Side chains at the interface of a minibinder and an ABM domain protein

The target is an ABM domain-containing protein from Alphaproteobacteria, and the sequence used here may be a single domain of it. Its site is a helical surface that mixes nonpolar side chains with histidines and charged groups.

Target sequence: MIARIWRAAAARDKAALYQHHFATRVVPHLEAIDGFSGASLLRREVEGGTEVLALTLWQGLDSIRAFTGPDPDKAVVDPEAQAMLTAFDATAANYEVVVDIRQNVRGAVAAPQVERST

Starting minibinder, 92 residues: SPRKMRANAKAAAAFADLPSEIQRLADKDGFDLDKGFDAGYDAFDFAGQNQPDKARATIEKKVVPKVKDDGDKKELRRKLEKLIAAQAKANQ

Predicted complex (target, then binder):
Amino acid sequence: MIARIWRAAAARDKAALYQHHFATRVVPHLEAIDGFSGASLLRREVEGGTEVLALTLWQGLDSIRAFTGPDPDKAVVDPEAQAMLTAFDATAANYEVVVDIRQNVRGAVAAPQVERST
Amino acid sequence: SPRKMRANAKAAAAFADLPSEIQRLADKDGFDLDKGFDAGYDAFDFAGQNQPDKARATIEKKVVPKVKDDGDKKELRRKLEKLIAAQAKANQ
């Protein structure tokens, strides 16, 4: 299991749009790739705007290369995302997951559902 | 190609302006932001498919009726026309 981490920044008035873009355009594209295993978009308010961090999970580097091409460290940033962001890293960091503990969290189901194939 | 990349960047920037206006209007006039964003994306896709009349119809049906001020409706339409024009250039 590989965790891929990519960092970017948005103006506060574009952060909600980027979140929508990630959920409705980026994630469905990733879900079509064999070996994609999950995504989380993290945010925090910083001086100058909103920092975002895309955490994606993959079975291995070959699955990531199906997304990135030959260089798994190269960031893939579509033109629409680039127009919503004030800054973004040209690379993403790939980490081996060595401990992975997740628990079911009740009461966090208020967000709209997205139908997904298993 | 640098020319294709610049045309795509202009279309993307014009797209980002439209949902930013929808976000401002949703906060001001109290309508569902996610449905507003979905309408903005549908209009973007129709414009990119060379279907500008469907792009206009999407915004007129799904967003304009929720906007209270006529000046705001006019600005929303102006930003949509900017997106349609930028998408037409990107498709050339």

Every structure and outcome here comes from prediction, not from measurement.

Two binder helices face the site. From helix 1, A12 rests on target P79 and E80, F15 on target E80 and M84, A16 on target A83, and P19 on target L17. From helix 2, F37, D38, Y41 and D45 meet the target stretch from A16 to R25, while F44 touches target E80. Each round makes a mutation in the incumbent, the best binder so far.

Round 1 tries F37N, which the calculation disfavors. The phenylalanine on helix 2 lies against target A16, L17 and H20, and with asparagine the binder has no reliable placement. A small polar amide probably cannot replace the broad face of a ring.

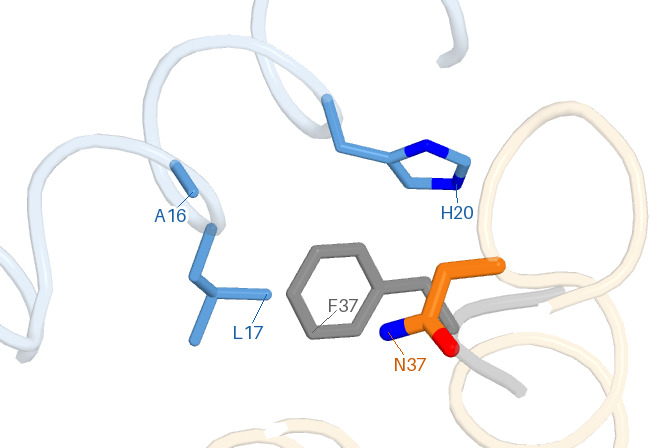
F37N beside target A16, L17 and H20, with the old side chain in gray, the new one in orange and target residues in blue. The close-ups each come from a single predicted structure, whose polar contacts are dashed; a bond that most other predictions lack is treated as absent in the text.

In round 2, F44L is disfavored. The ring, further along helix 2, leans on target E80, and the leucine variant cannot be placed with confidence. In this sequence background, the smaller side chain may leave that contact with too little support.

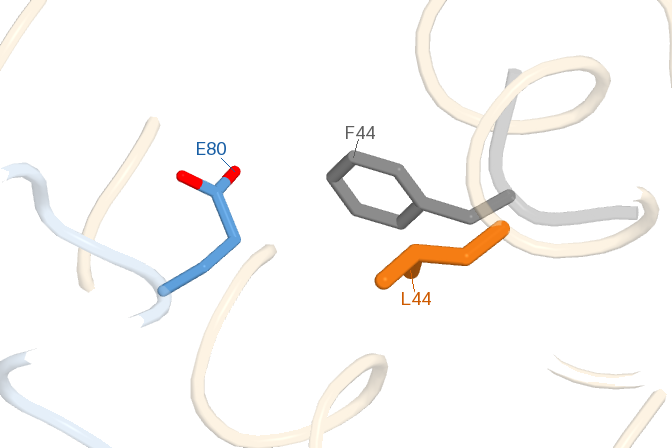
F44L beside target E80.

Y41N, in round 3, is disfavored by the calculation. This helix 2 tyrosine lies across target H20, H21 and R25 and hydrogen bonds to H21. With asparagine, the arrangement of the complex becomes uncertain. An amide can form hydrogen bonds too, but it likely lacks the reach and surface needed here.

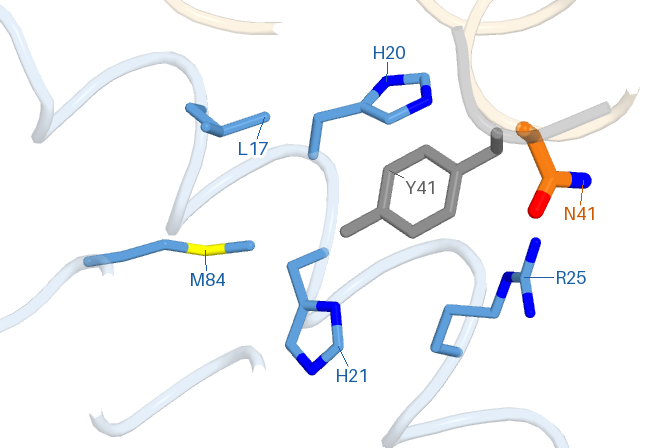
Y41N with target H20, H21 and R25.

Round 4 brings A16V on binder helix 1, and the calculation strongly favors it. Alanine touches only target A83, whereas valine also reaches target K14, although binder F15 loses its contact with target M84. Lysine has a long hydrocarbon stem below its charge, and valine's two extra methyl groups plausibly fill space beside it. The V16 design becomes the incumbent.

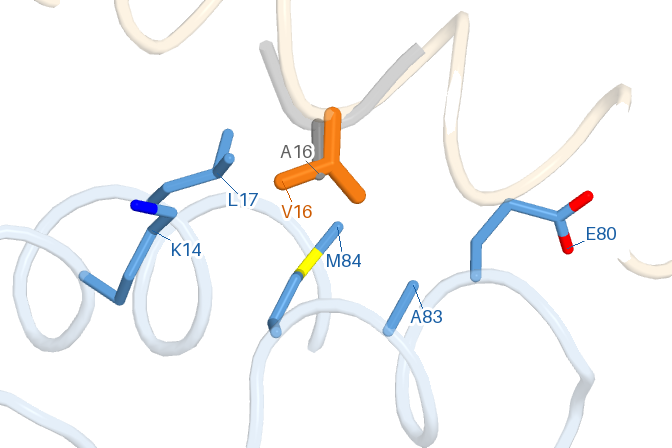
Binder mutation A16V among target K14, A83 and M84.

Next, round 5 tests A7L, which is disfavored. The alanine on helix 1 has no consistent contact with the target, while leucine reaches target E80. The contacts do not explain the decline, but they show that touching more of the target need not improve a design.

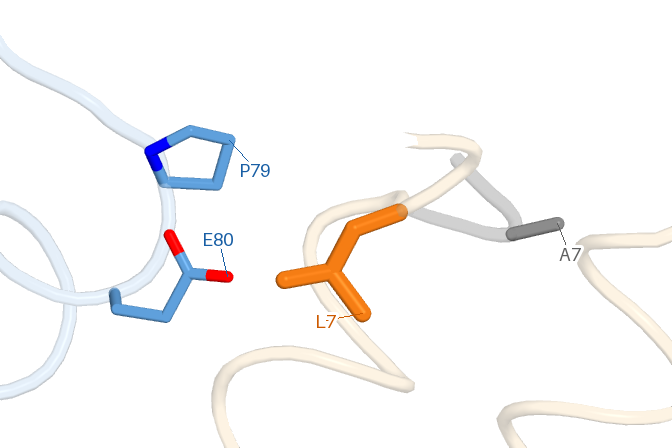
A7L near target P79 and E80.

Round 6 makes Y41F, and the calculation disfavors it. Phenylalanine keeps the packing on target H20, H21 and R25 and adds L17, but cannot hydrogen bond to H21. Elsewhere, binder F15 regains target M84 and binder D34 meets target H20. Since these gains do not compensate, the tyrosine hydroxyl appears to matter in its own right.

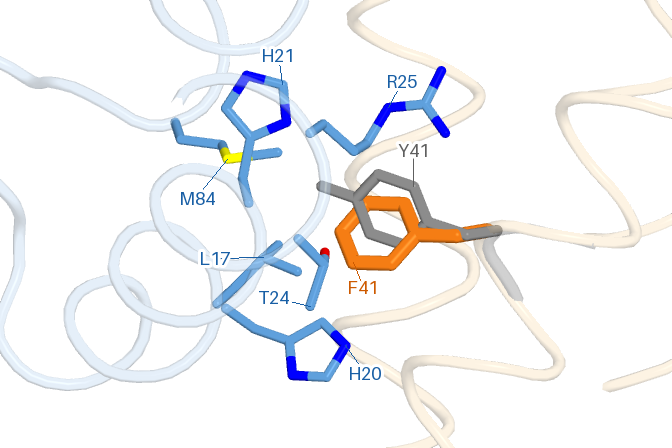
Y41F against target L17, H20, H21 and R25.

Q23R, the mutation in round 7, is strongly disfavored. In the incumbent, this helix 1 glutamine hydrogen bonds to the backbone of target D13. The arginine variant finds no dependable position on the target. Arginine near an aspartate may sound attractive, but the existing bond is to the main chain, and a longer, charged group probably fits its geometry poorly.

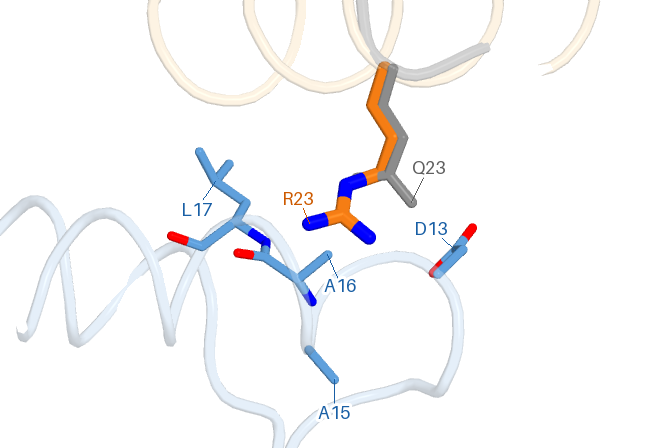
Q23R near target D13, A16 and L17.

Round 8 tests F37I, and the calculation disfavors it by a wide margin. Where phenylalanine covers target A16, L17 and H20, isoleucine yields no trustworthy model of the complex. Taken with the asparagine result, this suggests that being hydrophobic is not enough and that the patch suits a flat ring.

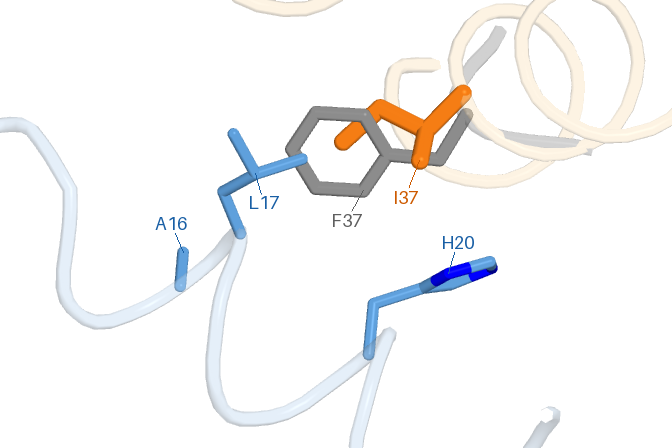
F37I beside target A16, L17 and H20.

In round 9, G48K is favored. Neither glycine nor lysine holds a steady contact with the target, so the interface offers no direct explanation. One possibility is that lysine stabilizes helix 2, since glycine's flexibility makes it a poor helix former. K48 joins V16 in the incumbent.

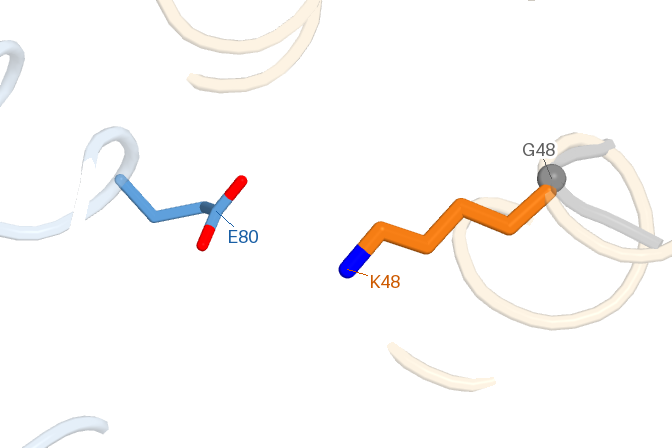
G48K with target E80.

Round 10 applies F44L to this incumbent, and the calculation favors it. Leucine rests on target E80 as phenylalanine does, and binder K48 now forms a salt bridge with that glutamate. The smaller side chain may give the lysine room to approach. The same mutation is disfavored in round 2, when both V16 and K48 are absent, so its effect depends on the background, though these rounds do not isolate which residue makes the difference. L44 is carried forward.

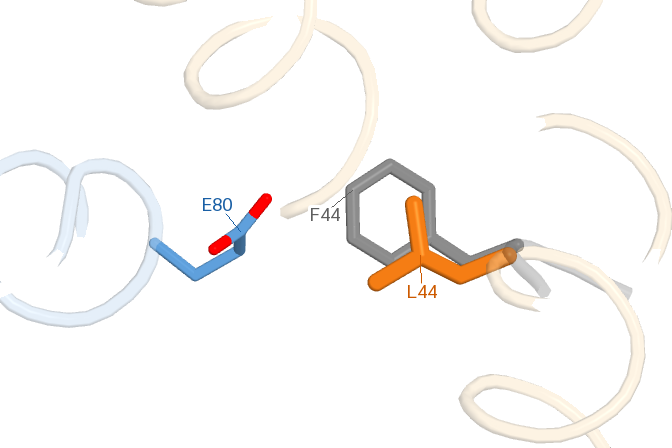
F44L next to target E80.

A12K follows in round 11 and is heavily disfavored. Alanine on helix 1 fits against target P79 and E80, but lysine keeps only P79, and binder L44 loses E80 as well. Binder K48 is no longer close to the like charge of target R25, yet that does not rescue the design. A long side chain probably crowds a spot where the two proteins come close.

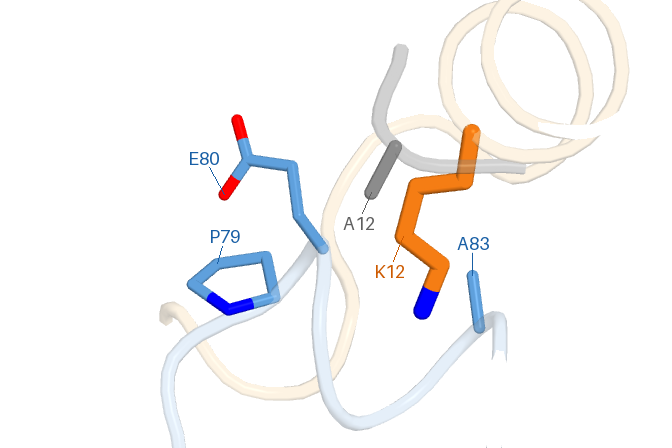
A12K by target P79, E80 and A83.

Round 12 introduces F15D, which the calculation strongly disfavors. The helix 1 phenylalanine lies against target E80, and the aspartate variant has no convincing placement. The likely cost is twofold: the ring's packing surface disappears, and a negative charge arrives beside a glutamate.

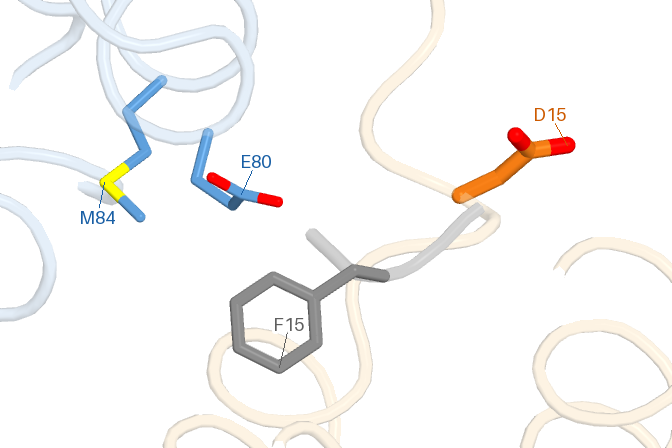
F15D with target E80 and M84.

With L44E in round 13, the design is strongly disfavored. Leucine touches target E80, whereas glutamate leaves the binder's position unresolved. As at binder position 15, repulsion between two acids is a reasonable inference, and the new glutamate might also compete for binder K48.

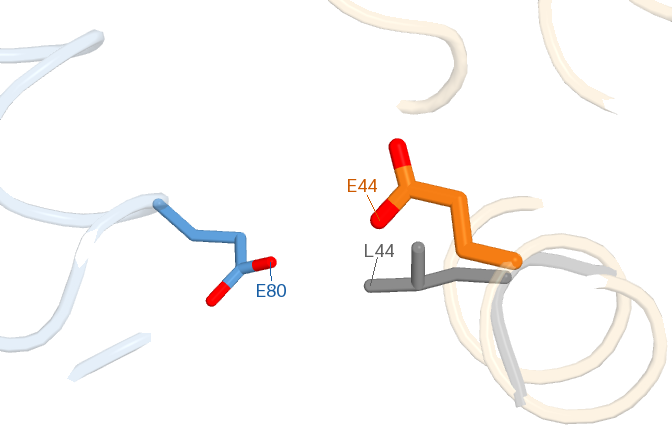
L44E beside target E80.

Round 14 tries D38N, and the calculation is essentially indifferent. Both aspartate and asparagine hydrogen bond from helix 2 to target H20, which suggests that this contact does not need a negative charge. The incumbent keeps D38.

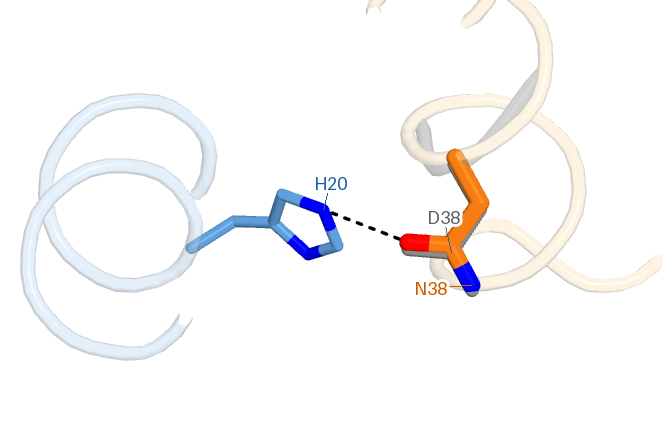
D38N next to target H20.

In round 15, V16R is sharply disfavored by the calculation. Valine by now nestles among target K14, A83 and M84, and with arginine no confident complex emerges. The space that accepts a step up from alanine is probably too small for arginine, which would also bring a positive charge toward target K14.

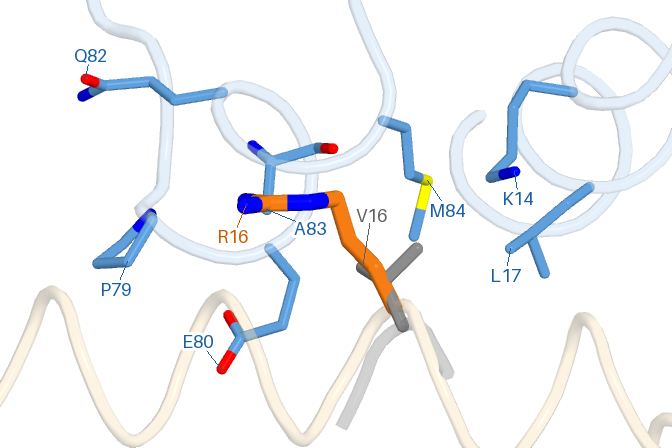
V16R among target K14, A83 and M84.

F37Y, in round 16, comes out about level with the incumbent. Tyrosine covers the same target residues, A16, L17 and H20, although binder Q23 loses its hydrogen bond to the backbone of target D13. That tyrosine is tolerated where asparagine and isoleucine are not supports a preference for an aromatic ring. F37 stays.

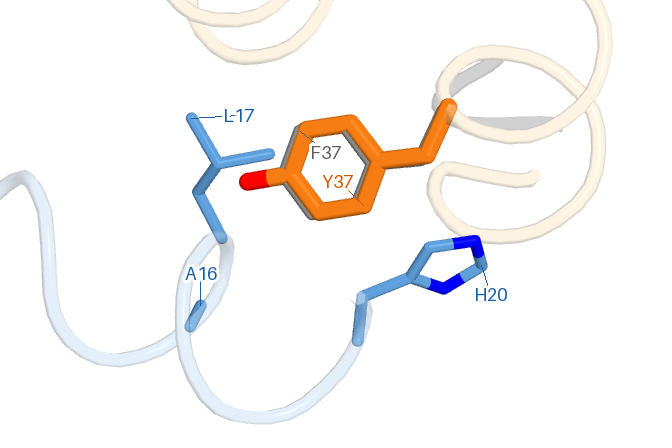
F37Y against target A16, L17 and H20.

Round 17 makes P19M, which is favored by the calculation. Proline and methionine both touch target L17. Meanwhile binder D34 gains packing on target H20, binder F37 gives up target A16, and binder K48 no longer sits near the positive charge of target R25. Methionine may mold better to the leucine, and it restores a backbone hydrogen bond donor to helix 1, but the contacts cannot separate these effects. M19 is kept.

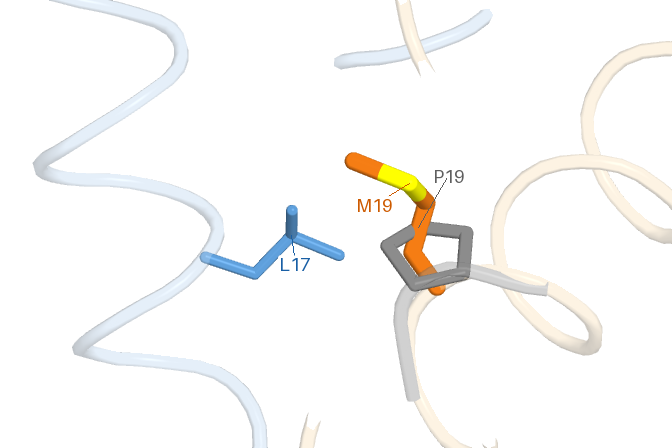
P19M beside target L17.

The best design overall carries A16V, P19M, F44L and G48K. The calculation strongly favors it over the start, and its interface is predicted with confidence.

Final sequence: SPRKMRANAKAAAAFVDLMSEIQRLADKDGFDLDKGFDAGYDALDFAKQNQPDKARATIEKKVVPKVKDDGDKKELRRKLEKLIAAQAKANQ

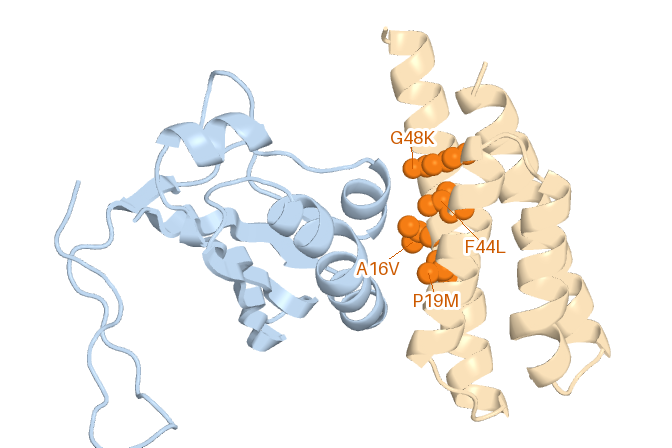
The whole final complex, with the target in pale blue, the binder in pale orange and the side chains that differ from the start as orange spheres.

On binder helix 1, the predictions favor nonpolar side chains matched to the available space: a small alanine at 12 against target P79, phenylalanine at 15 against target E80, valine at 16 among target K14, A83 and M84, and methionine at 19 on target L17. They also prefer glutamine to arginine at 23, where it bonds to the backbone of target D13. Binder S20 adds a modelled hydrogen bond to target K14, though no round tests it.

On helix 2, they favor an aromatic ring at 37 over target L17 and H20, and tyrosine at 41 for both its packing and its hydrogen bond to target H21. Either aspartate or asparagine serves at 38. Leucine at 44 is preferred with V16 and K48 present, the lysine then pairing with target E80. Binder D34 bonds to target H20 and binder D45 pairs with target R25, both untested. The changes to avoid, according to the predictions, are acids at binder positions 15 and 44, long positive side chains at 12, 16 and 23, leucine at 7, and loss of the ring at 37 or the hydroxyl at 41.